# Changes to an antibody Fv designed against DNA polymerase III subunit chi

The target was DNA polymerase III subunit chi from a Gammaproteobacteria bacterium.

Target sequence: MPRVDFYVTKNSTPQFALSTACRIAEKAFSAGHRIHIHMNNETDCEKLDALLWTFRDRSFIPHEISPVPIADCPVTISSEKSPDMTSGHTDMLVNVSDHQPENFKQFQRIAEIIDSHPDSIVAGRERYRFYRESGLDPQHHDVSSA

Starting Fv, numbered sequentially along each chain: VH: QVQLVQSGAEVKKPGSSVKVSCKASGGTVSTSTISWVRQAPGQGLEWMGWILAFAGLTNYAQKFQGRVIITADESSNTAYMELNSLKSEDTAVYYCAKPSFRYVREGGKYDYELKVIWGQGTMVTVSS VL: DIVLTQTPLSLPVSLGDQASISCRSSQSLVFGNGNTYLHWYLQKPGQSPKLLIYKVSDRQSGVPDRFSGSGSGTDFTLKISRVEAEDLGVYFCSQYAPGYPQTFGAGTKLELK

Backbone model:
Amino acid sequence: MPRVDFYVTKNSTPQFALSTACRIAEKAFSAGHRIHIHMNNETDCEKLDALLWTFRDRSFIPHEISPVPIADCPVTISSEKSPDMTSGHTDMLVNVSDHQPENFKQFQRIAEIIDSHPDSIVAGRERYRFYRESGLDPQHHDVSSA
Amino acid sequence: QVQLVQSGAEVKKPGSSVKVSCKASGGTVSTSTISWVRQAPGQGLEWMGWILAFAGLTNYAQKFQGRVIITADESSNTAYMELNSLKSEDTAVYYCAKPSFRYVREGGKYDYELKVIWGQGTMVTVSS
Amino acid sequence: DIVLTQTPLSLPVSLGDQASISCRSSQSLVFGNGNTYLHWYLQKPGQSPKLLIYKVSDRQSGVPDRFSGSGSGTDFTLKISRVEAEDLGVYFCSQYAPGYPQTFGAGTKLELK
Repeated sequence: MPRVDFYVTKNSTPQFALSTACRIAEKAFSAGHRIHIHMNNETDCEKLDALLWTFRDRSFIPHEISPVPIADCPVTISSEKSPDMTSGHTDMLVNVSDHQPENFKQFQRIAEIIDSHPDSIVAGRERYRFYRESGLDPQHHDVSSA
Repeated sequence: QVQLVQSGAEVKKPGSSVKVSCKASGGTVSTSTISWVRQAPGQGLEWMGWILAFAGLTNYAQKFQGRVIITADESSNTAYMELNSLKSEDTAVYYCAKPSFRYVREGGKYDYELKVIWGQGTMVTVSS
Repeated sequence: DIVLTQTPLSLPVSLGDQASISCRSSQSLVFGNGNTYLHWYLQKPGQSPKLLIYKVSDRQSGVPDRFSGSGSGTDFTLKISRVEAEDLGVYFCSQYAPGYPQTFGAGTKLELK
């Protein structure tokens, strides 16, 4: 059963949620983890891909847009609703999307990124309740200054 | 399949400004790095700057800092380079380019692949 | 700013000759993950530049294997084992990593004797 952490931003800019996802991916990669990042749509996947290439001076986070595991790439990104990561990228799911991850139990950790858009807040409360009803104890983090 | 098509040649007077456009087809300008490079007649390539428009990120070569403004318009899928306070030394062909990085793994290490698409170039002539 | 110094600036050859072009960087082009961001472009007269080699030694699709790149850290070399007429033009080394400023060498004109 995954450990679930909610990262709530009070910043309404979409770039802040993306940069939060980049920082989490950087920490996970530095710790030797293999992770999947879930986005709402293909355009958002392209934005995160571009940002991960340019995010931090002199750093490199290997990543690729893929709905399936890539054995030698530690970070995968997709908008696929039911990605099957069981053969690889199960250390963490970073959920930037507004919907409940299907097959969420395949992951050891789930990082939920919640921005200040009203629809995102509502969808995030629904996912928080869902995890609690599933027997999990999600933790809450305020990242407004990150 | 990505193509970059630039605006036509321009003749400008010293002290004026020029704004060159770079329209993409088959790709998205706002989520791509778009670079601007110029080449004076018989001279080498000079990088002017790049933009990643959706993220509000720009980077300008020190030589052009304060004179160049690189922008993009998402609705028209077009990047722009504006150069101000033109001098005769600014007579050059101006190129836009779209570098694209992709992760690959070779020999047990993390590597990259680079592809670069170039526009056809825009001649800007600065003369009285 | 990273300065790239190319030598020679002009390289007269006969067809079939081996050609060698040097590019030296004012600082290391190796970044934190061990990748080196040194690239080579060819520009033929009246054309846009074209990426020939990236990451020191990796050829772009369609680039013949008579082109080879080598080097590490600050010193890099482009070699052409047997020059053909289509190889004539100006060669530029460039350094470029995502998120960073780009620079170019001054260029080396490969031309017939």

None of these binders was made or assayed, so all structures and effects on binding are predictions.

Mutant 1. Heavy Y103L+Y110S replaced two CDR-H3 tyrosines that both lay against target F60 and P62. Heavy Y103 also touched target D72 and C73 and hydrogen-bonded to the D72 backbone, while heavy Y110 reached target F29 and P74. The modelled interface deteriorated sharply, and the starting design was retained. No reliable binding pose emerged. Removing both rings probably left this largely nonpolar patch poorly covered, although neither change was tried alone.

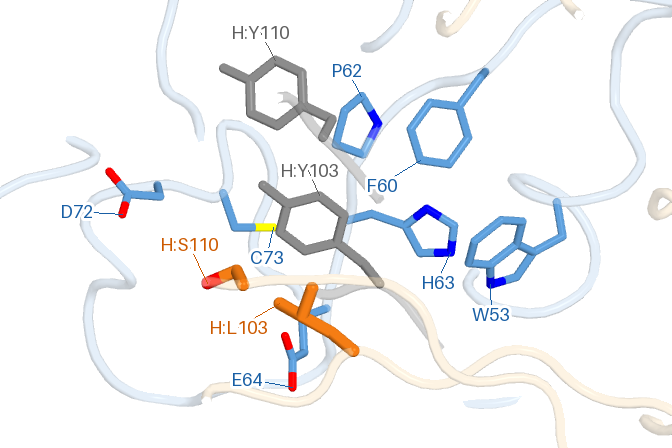
Heavy Y103L+Y110S overlaid on the earlier pose, with old side chains in gray, new ones in orange and target residues, including F60, P62, D72 and C73, in blue. The close-ups each come from a single predicted structure, whose polar contacts are dashed; a bond that most other predictions lack is treated as absent in the text.

Mutant 2. Heavy Y110P + light Y100F altered both CDR3 loops. Heavy Y110 had covered target F29, F60, P62 and P74, and light Y100 had rested on target D57 and R58, hydrogen-bonding to the R58 backbone. The pair was computed to be unfavorable and was dropped. The Fv could not be placed with confidence. Proline may have distorted the heavy loop, and phenylalanine lacks the hydroxyl needed for the light-chain hydrogen bond.

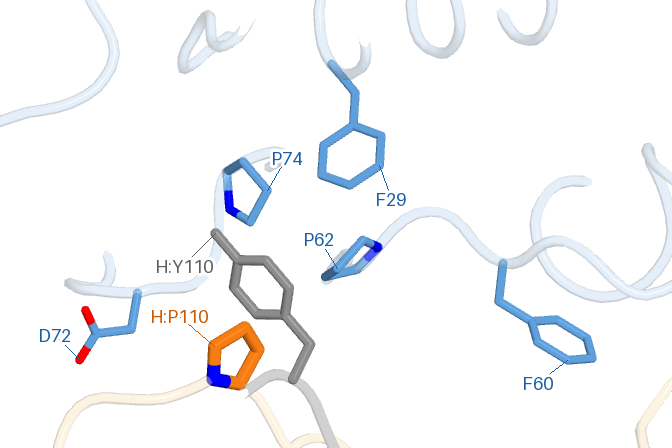
Heavy Y110P with target F29, F60, P62, D72 and P74.

Mutant 3. Heavy L52W+Y103E was combined with light N35Y. Heavy L52 in CDR-H2 had contacted the helical target residues A50 and T54, heavy Y103 had occupied the patch around target P62, and light N35 in CDR-L1 had grazed target F60. The combination was computed to be strongly unfavorable and was discarded. Its pose was uncertain. Crowding by two larger rings and a charge on a nonpolar surface near target D72 were both plausible causes.

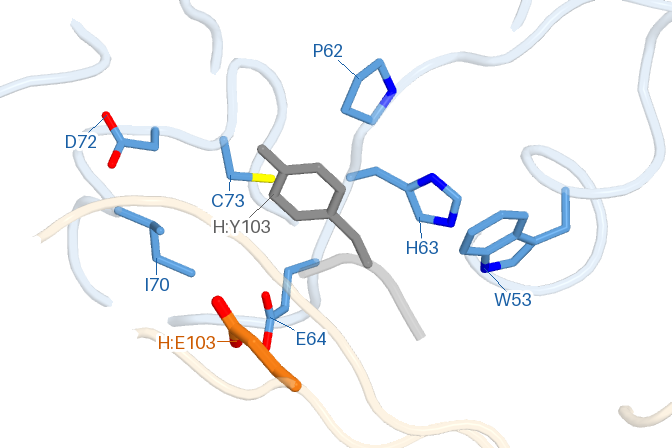
Heavy Y103E overlaid on the earlier pose, near target W53, P62, E64 and D72.

Mutant 4. Heavy F54L changed a CDR-H2 residue that leaned on target K47 and hydrogen-bonded through its own backbone to target Q15. Relative to the starting design, the modelled interface deteriorated greatly, and leucine was not kept. No dependable pose was found. Since leucine is also hydrophobic, the size or flat shape of the ring probably mattered.

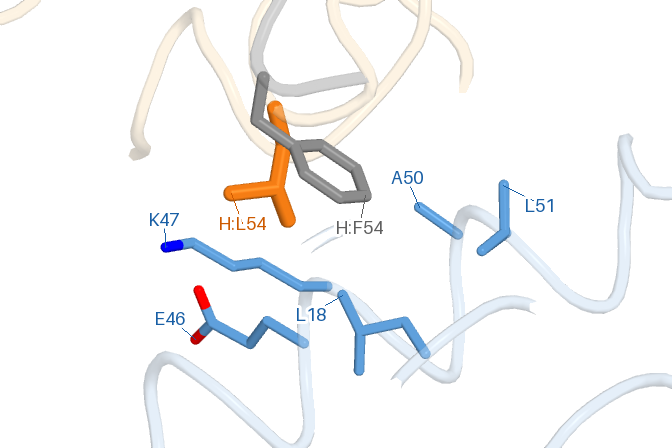
Heavy F54L overlaid on the earlier pose, near target L18, K47, A50 and L51.

Mutant 5. Heavy F54Y added a hydroxyl to the same ring beside target K47. This change was also computed to be strongly unfavorable, so phenylalanine stayed. The binding geometry was again unresolved. Together with the leucine result, this suggested a closely fitting site that suits a plain aromatic ring and lacks room or a partner for a polar tip.

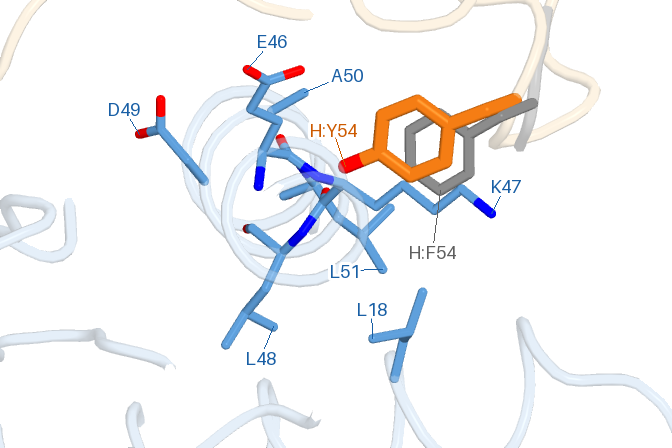
Heavy F54Y overlaid on the earlier pose, near target L18, K47, A50 and L51.

Mutant 6. Light F31P replaced a CDR-L1 ring that lay against target R58. The modelled interface deteriorated severely, leaving the starting design as the best design so far. New contacts could not be assigned reliably. Aromatic faces pair well with arginine, so losing that pairing may have been costly, though proline could also have reshaped the loop.

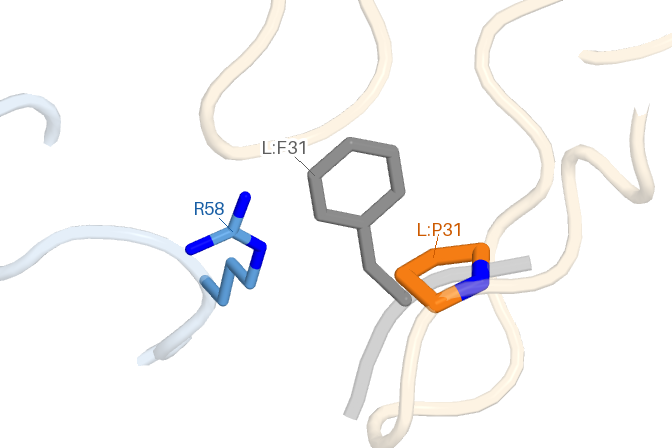
Light F31P overlaid on the earlier pose, beside target R58.

Mutant 7. Heavy Y103M exchanged the tyrosine that touched target F60, P62, D72 and C73 and bonded to the D72 backbone. The modelled interface improved, and this became the best design so far. Methionine kept target F60 and P62 and traded D72 and C73 for W53 and H63. Heavy Y110 took up target D72 and C73, and heavy Y112 met target W53. Heavy F101 lost its backbone hydrogen bond to target W53, and heavy R105 no longer pressed against target D72. The flexible, nonpolar side chain probably let CDR-H3 settle more closely. Leucine and glutamate had been tried here only alongside other changes, which prevented a direct comparison.

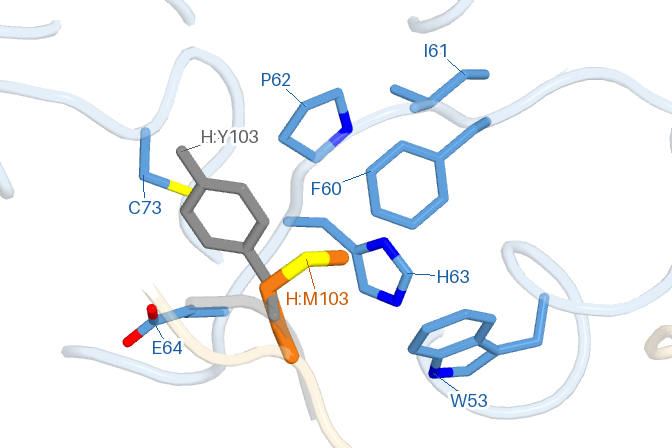
Heavy Y103M with target W53, F60, P62 and H63.

Mutant 8. Heavy L57H+Y110E and light Y37L were added to mutant 7. Heavy L57 had brushed target L51 and T54, heavy Y110 had covered target F60, P62, D72 and C73, and light Y37 had just reached target F60. The set was computed to be unfavorable and was not carried forward. Heavy H57 grazed only target L51, and heavy E110 retained only target D72, to which its backbone hydrogen-bonded. Light L37, light P98 and heavy Y112 settled on target F60, but heavy M103 lost target W53, F60 and H63. Reduced nonpolar packing at heavy 103 and 110 was a likely cause.

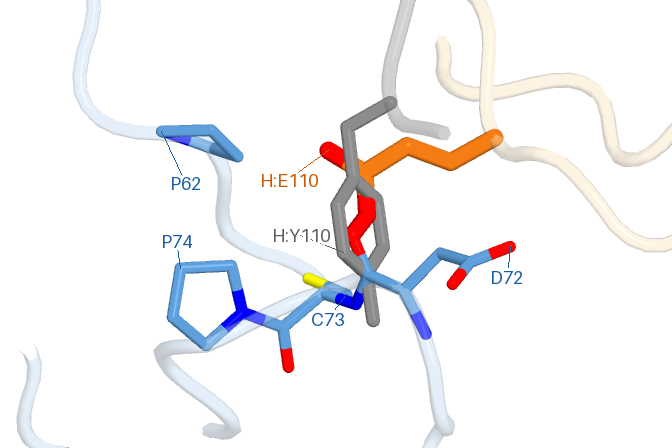
Heavy Y110E with target P62, D72, C73 and P74, the earlier binder overlaid on the new pose.

Mutant 9. Heavy T28S altered a CDR-H1 residue with no persistent target contact. The modelled interface was essentially unchanged, and threonine was retained. Serine made no lasting contact either, so the missing methyl group probably mattered little.

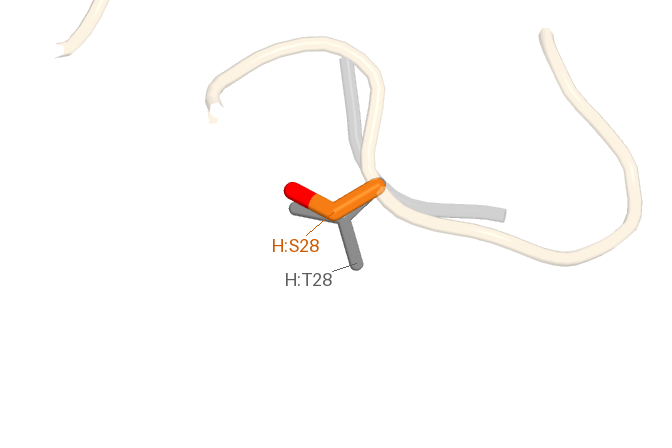
Heavy T28S, with no target residue near enough to show.

Mutant 10. Light D58N removed a charge from a CDR-L2 position that did not steadily touch the target. It was computed to be strongly unfavorable, and mutant 7 remained the best design so far. Asparagine likewise made no stable contact. Elsewhere, heavy R105 formed a salt bridge with target D72, light N33 and target R58 hydrogen-bonded through their backbones, and light Y37 gained target F60 while heavy M103 lost it. These shifts did not explain so large an effect.

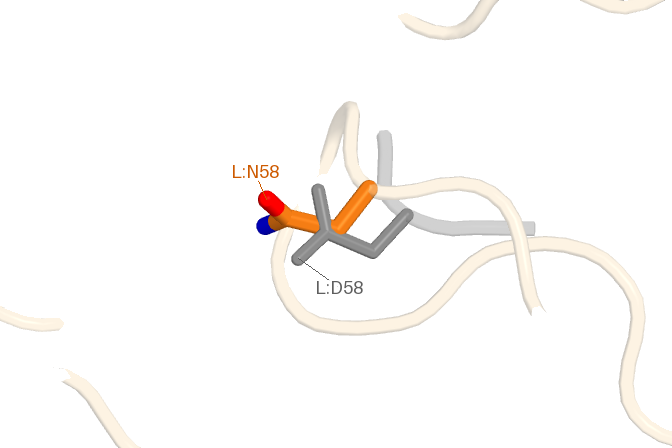
Light D58N, with no target residue near enough to show.

Mutant 11. Heavy T33Q + light G99N changed a CDR-H1 threonine without lasting contacts and a CDR-L3 glycine that skimmed target T54. The pair was computed to be favorable, and both changes were carried forward. Heavy Q33 only grazed target T54, whereas light N99 lay against target T54, R56 and D57 and hydrogen-bonded to the T54 backbone. Heavy F54 gained target A50, and heavy R105 formed a salt bridge with target D72. Heavy Y110 lost target D72, and light Y100 lost target D57. The light N99 amide may have supplied a partner for a carbonyl near the end of the target helix, but its contribution was not isolated.

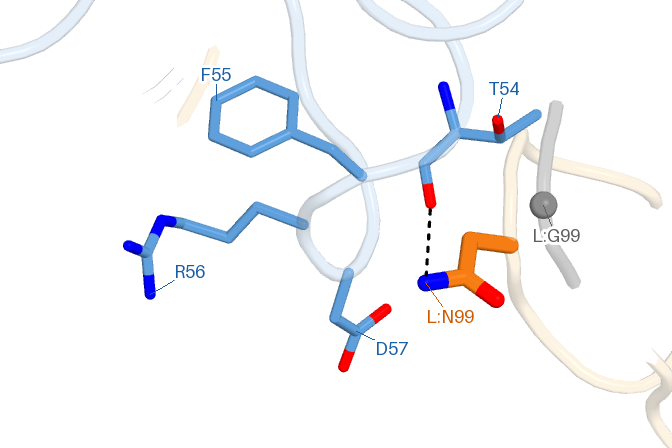
Light G99N with target T54, F55, R56 and D57.

Mutant 12. Heavy S32T+D111S was combined with light Q60A. Of the original residues, only heavy D111 had touched the target, lightly, at F60. The set was computed to be about neutral relative to mutant 11 and was not adopted. Heavy S111 kept that marginal contact, the other two made no steady ones, and heavy L52 lost target T54. The peripheral position of these residues probably limited their effect.

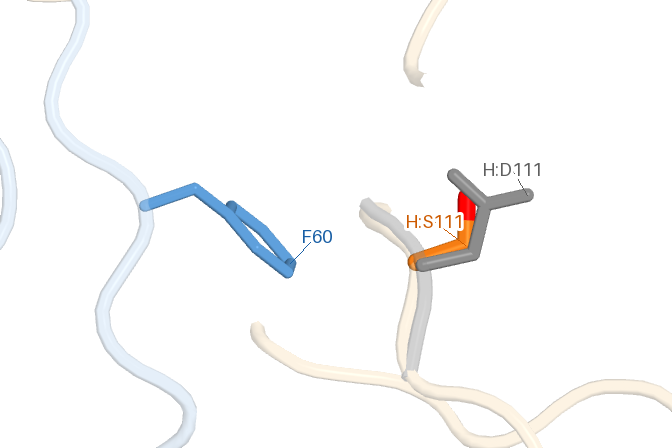
Heavy D111S beside target F60.

Mutant 13. Heavy D111S was next combined with light V30L+Q60A. Heavy D111 had grazed target F60, and neither light residue had engaged the target consistently. The modelled interface improved, giving a new best design so far. Contacts at the three positions stayed as they were, but light N35 came to rest on target F60 and heavy F54 lost target L18. Comparison with mutant 12 pointed to adding light V30L or omitting heavy S32T. An indirect adjustment of CDR-L1 by leucine was one possibility.

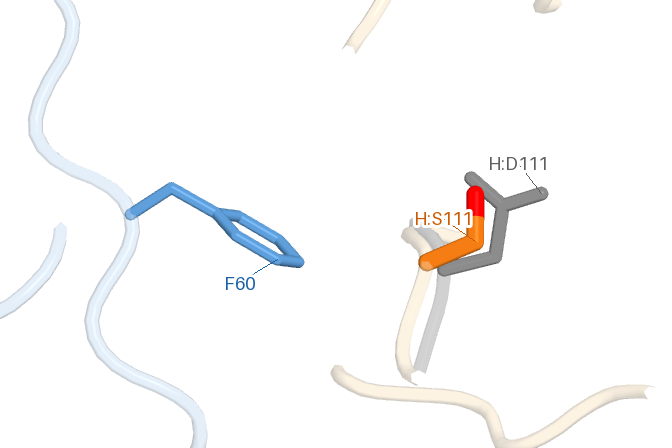
Heavy D111S in mutant 13, beside target F60.

Mutant 14. Heavy F54Q+F101V+R105S changed residues that, respectively, contacted target K47 and A50, lay against target W53, and hydrogen-bonded to the target A71 backbone. The modelled interface deteriorated sharply, and the changes were rejected. The Fv adopted a different pose, with heavy Q54 on target F130, heavy V101 on target R129, R132 and E133, and heavy S105 without a steady partner. Losing two rings and a polar contact together probably left too little to hold the original site.

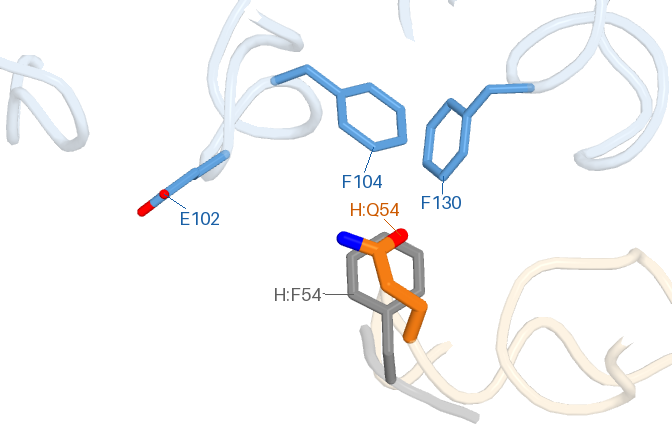
Heavy F54Q with target E102, F104 and F130, the earlier binder overlaid on the new pose.

Mutant 13 was the best design overall, carrying heavy T33Q+Y103M+D111S and light V30L+Q60A+G99N. Its interface was modelled with confidence and computed to be far more favorable than that of the starting design.

Final Fv: VH: QVQLVQSGAEVKKPGSSVKVSCKASGGTVSTSQISWVRQAPGQGLEWMGWILAFAGLTNYAQKFQGRVIITADESSNTAYMELNSLKSEDTAVYYCAKPSFRMVREGGKYSYELKVIWGQGTMVTVSS VL: DIVLTQTPLSLPVSLGDQASISCRSSQSLLFGNGNTYLHWYLQKPGQSPKLLIYKVSDRASGVPDRFSGSGSGTDFTLKISRVEAEDLGVYFCSQYAPNYPQTFGAGTKLELK

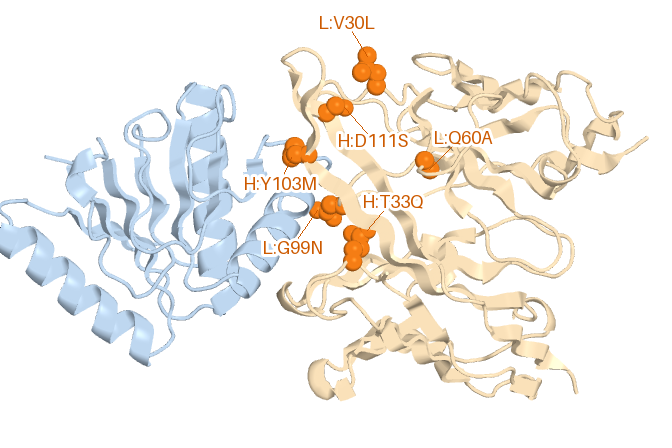
The final complex, with the target in pale blue, the binder in pale orange and side chains that differ from the start as orange spheres.

For this target, the predictions favored nonpolar coverage of target W53, F60 and P62, provided by a flexible methionine at heavy 103 and aromatic rings at heavy 101, 110 and 112. Against target K47 and A50, they preferred phenylalanine at heavy 54 to either leucine or tyrosine. Around target R58, the favored design had rings at light 31 and 100, with asparagines at light 33 and 99 hydrogen-bonding to the target backbone at R58 and T54. The predictions argued against replacing interface rings with proline or small polar or acidic residues, although much of that evidence came from combined changes. They also favored keeping light D58, despite its lack of direct contact.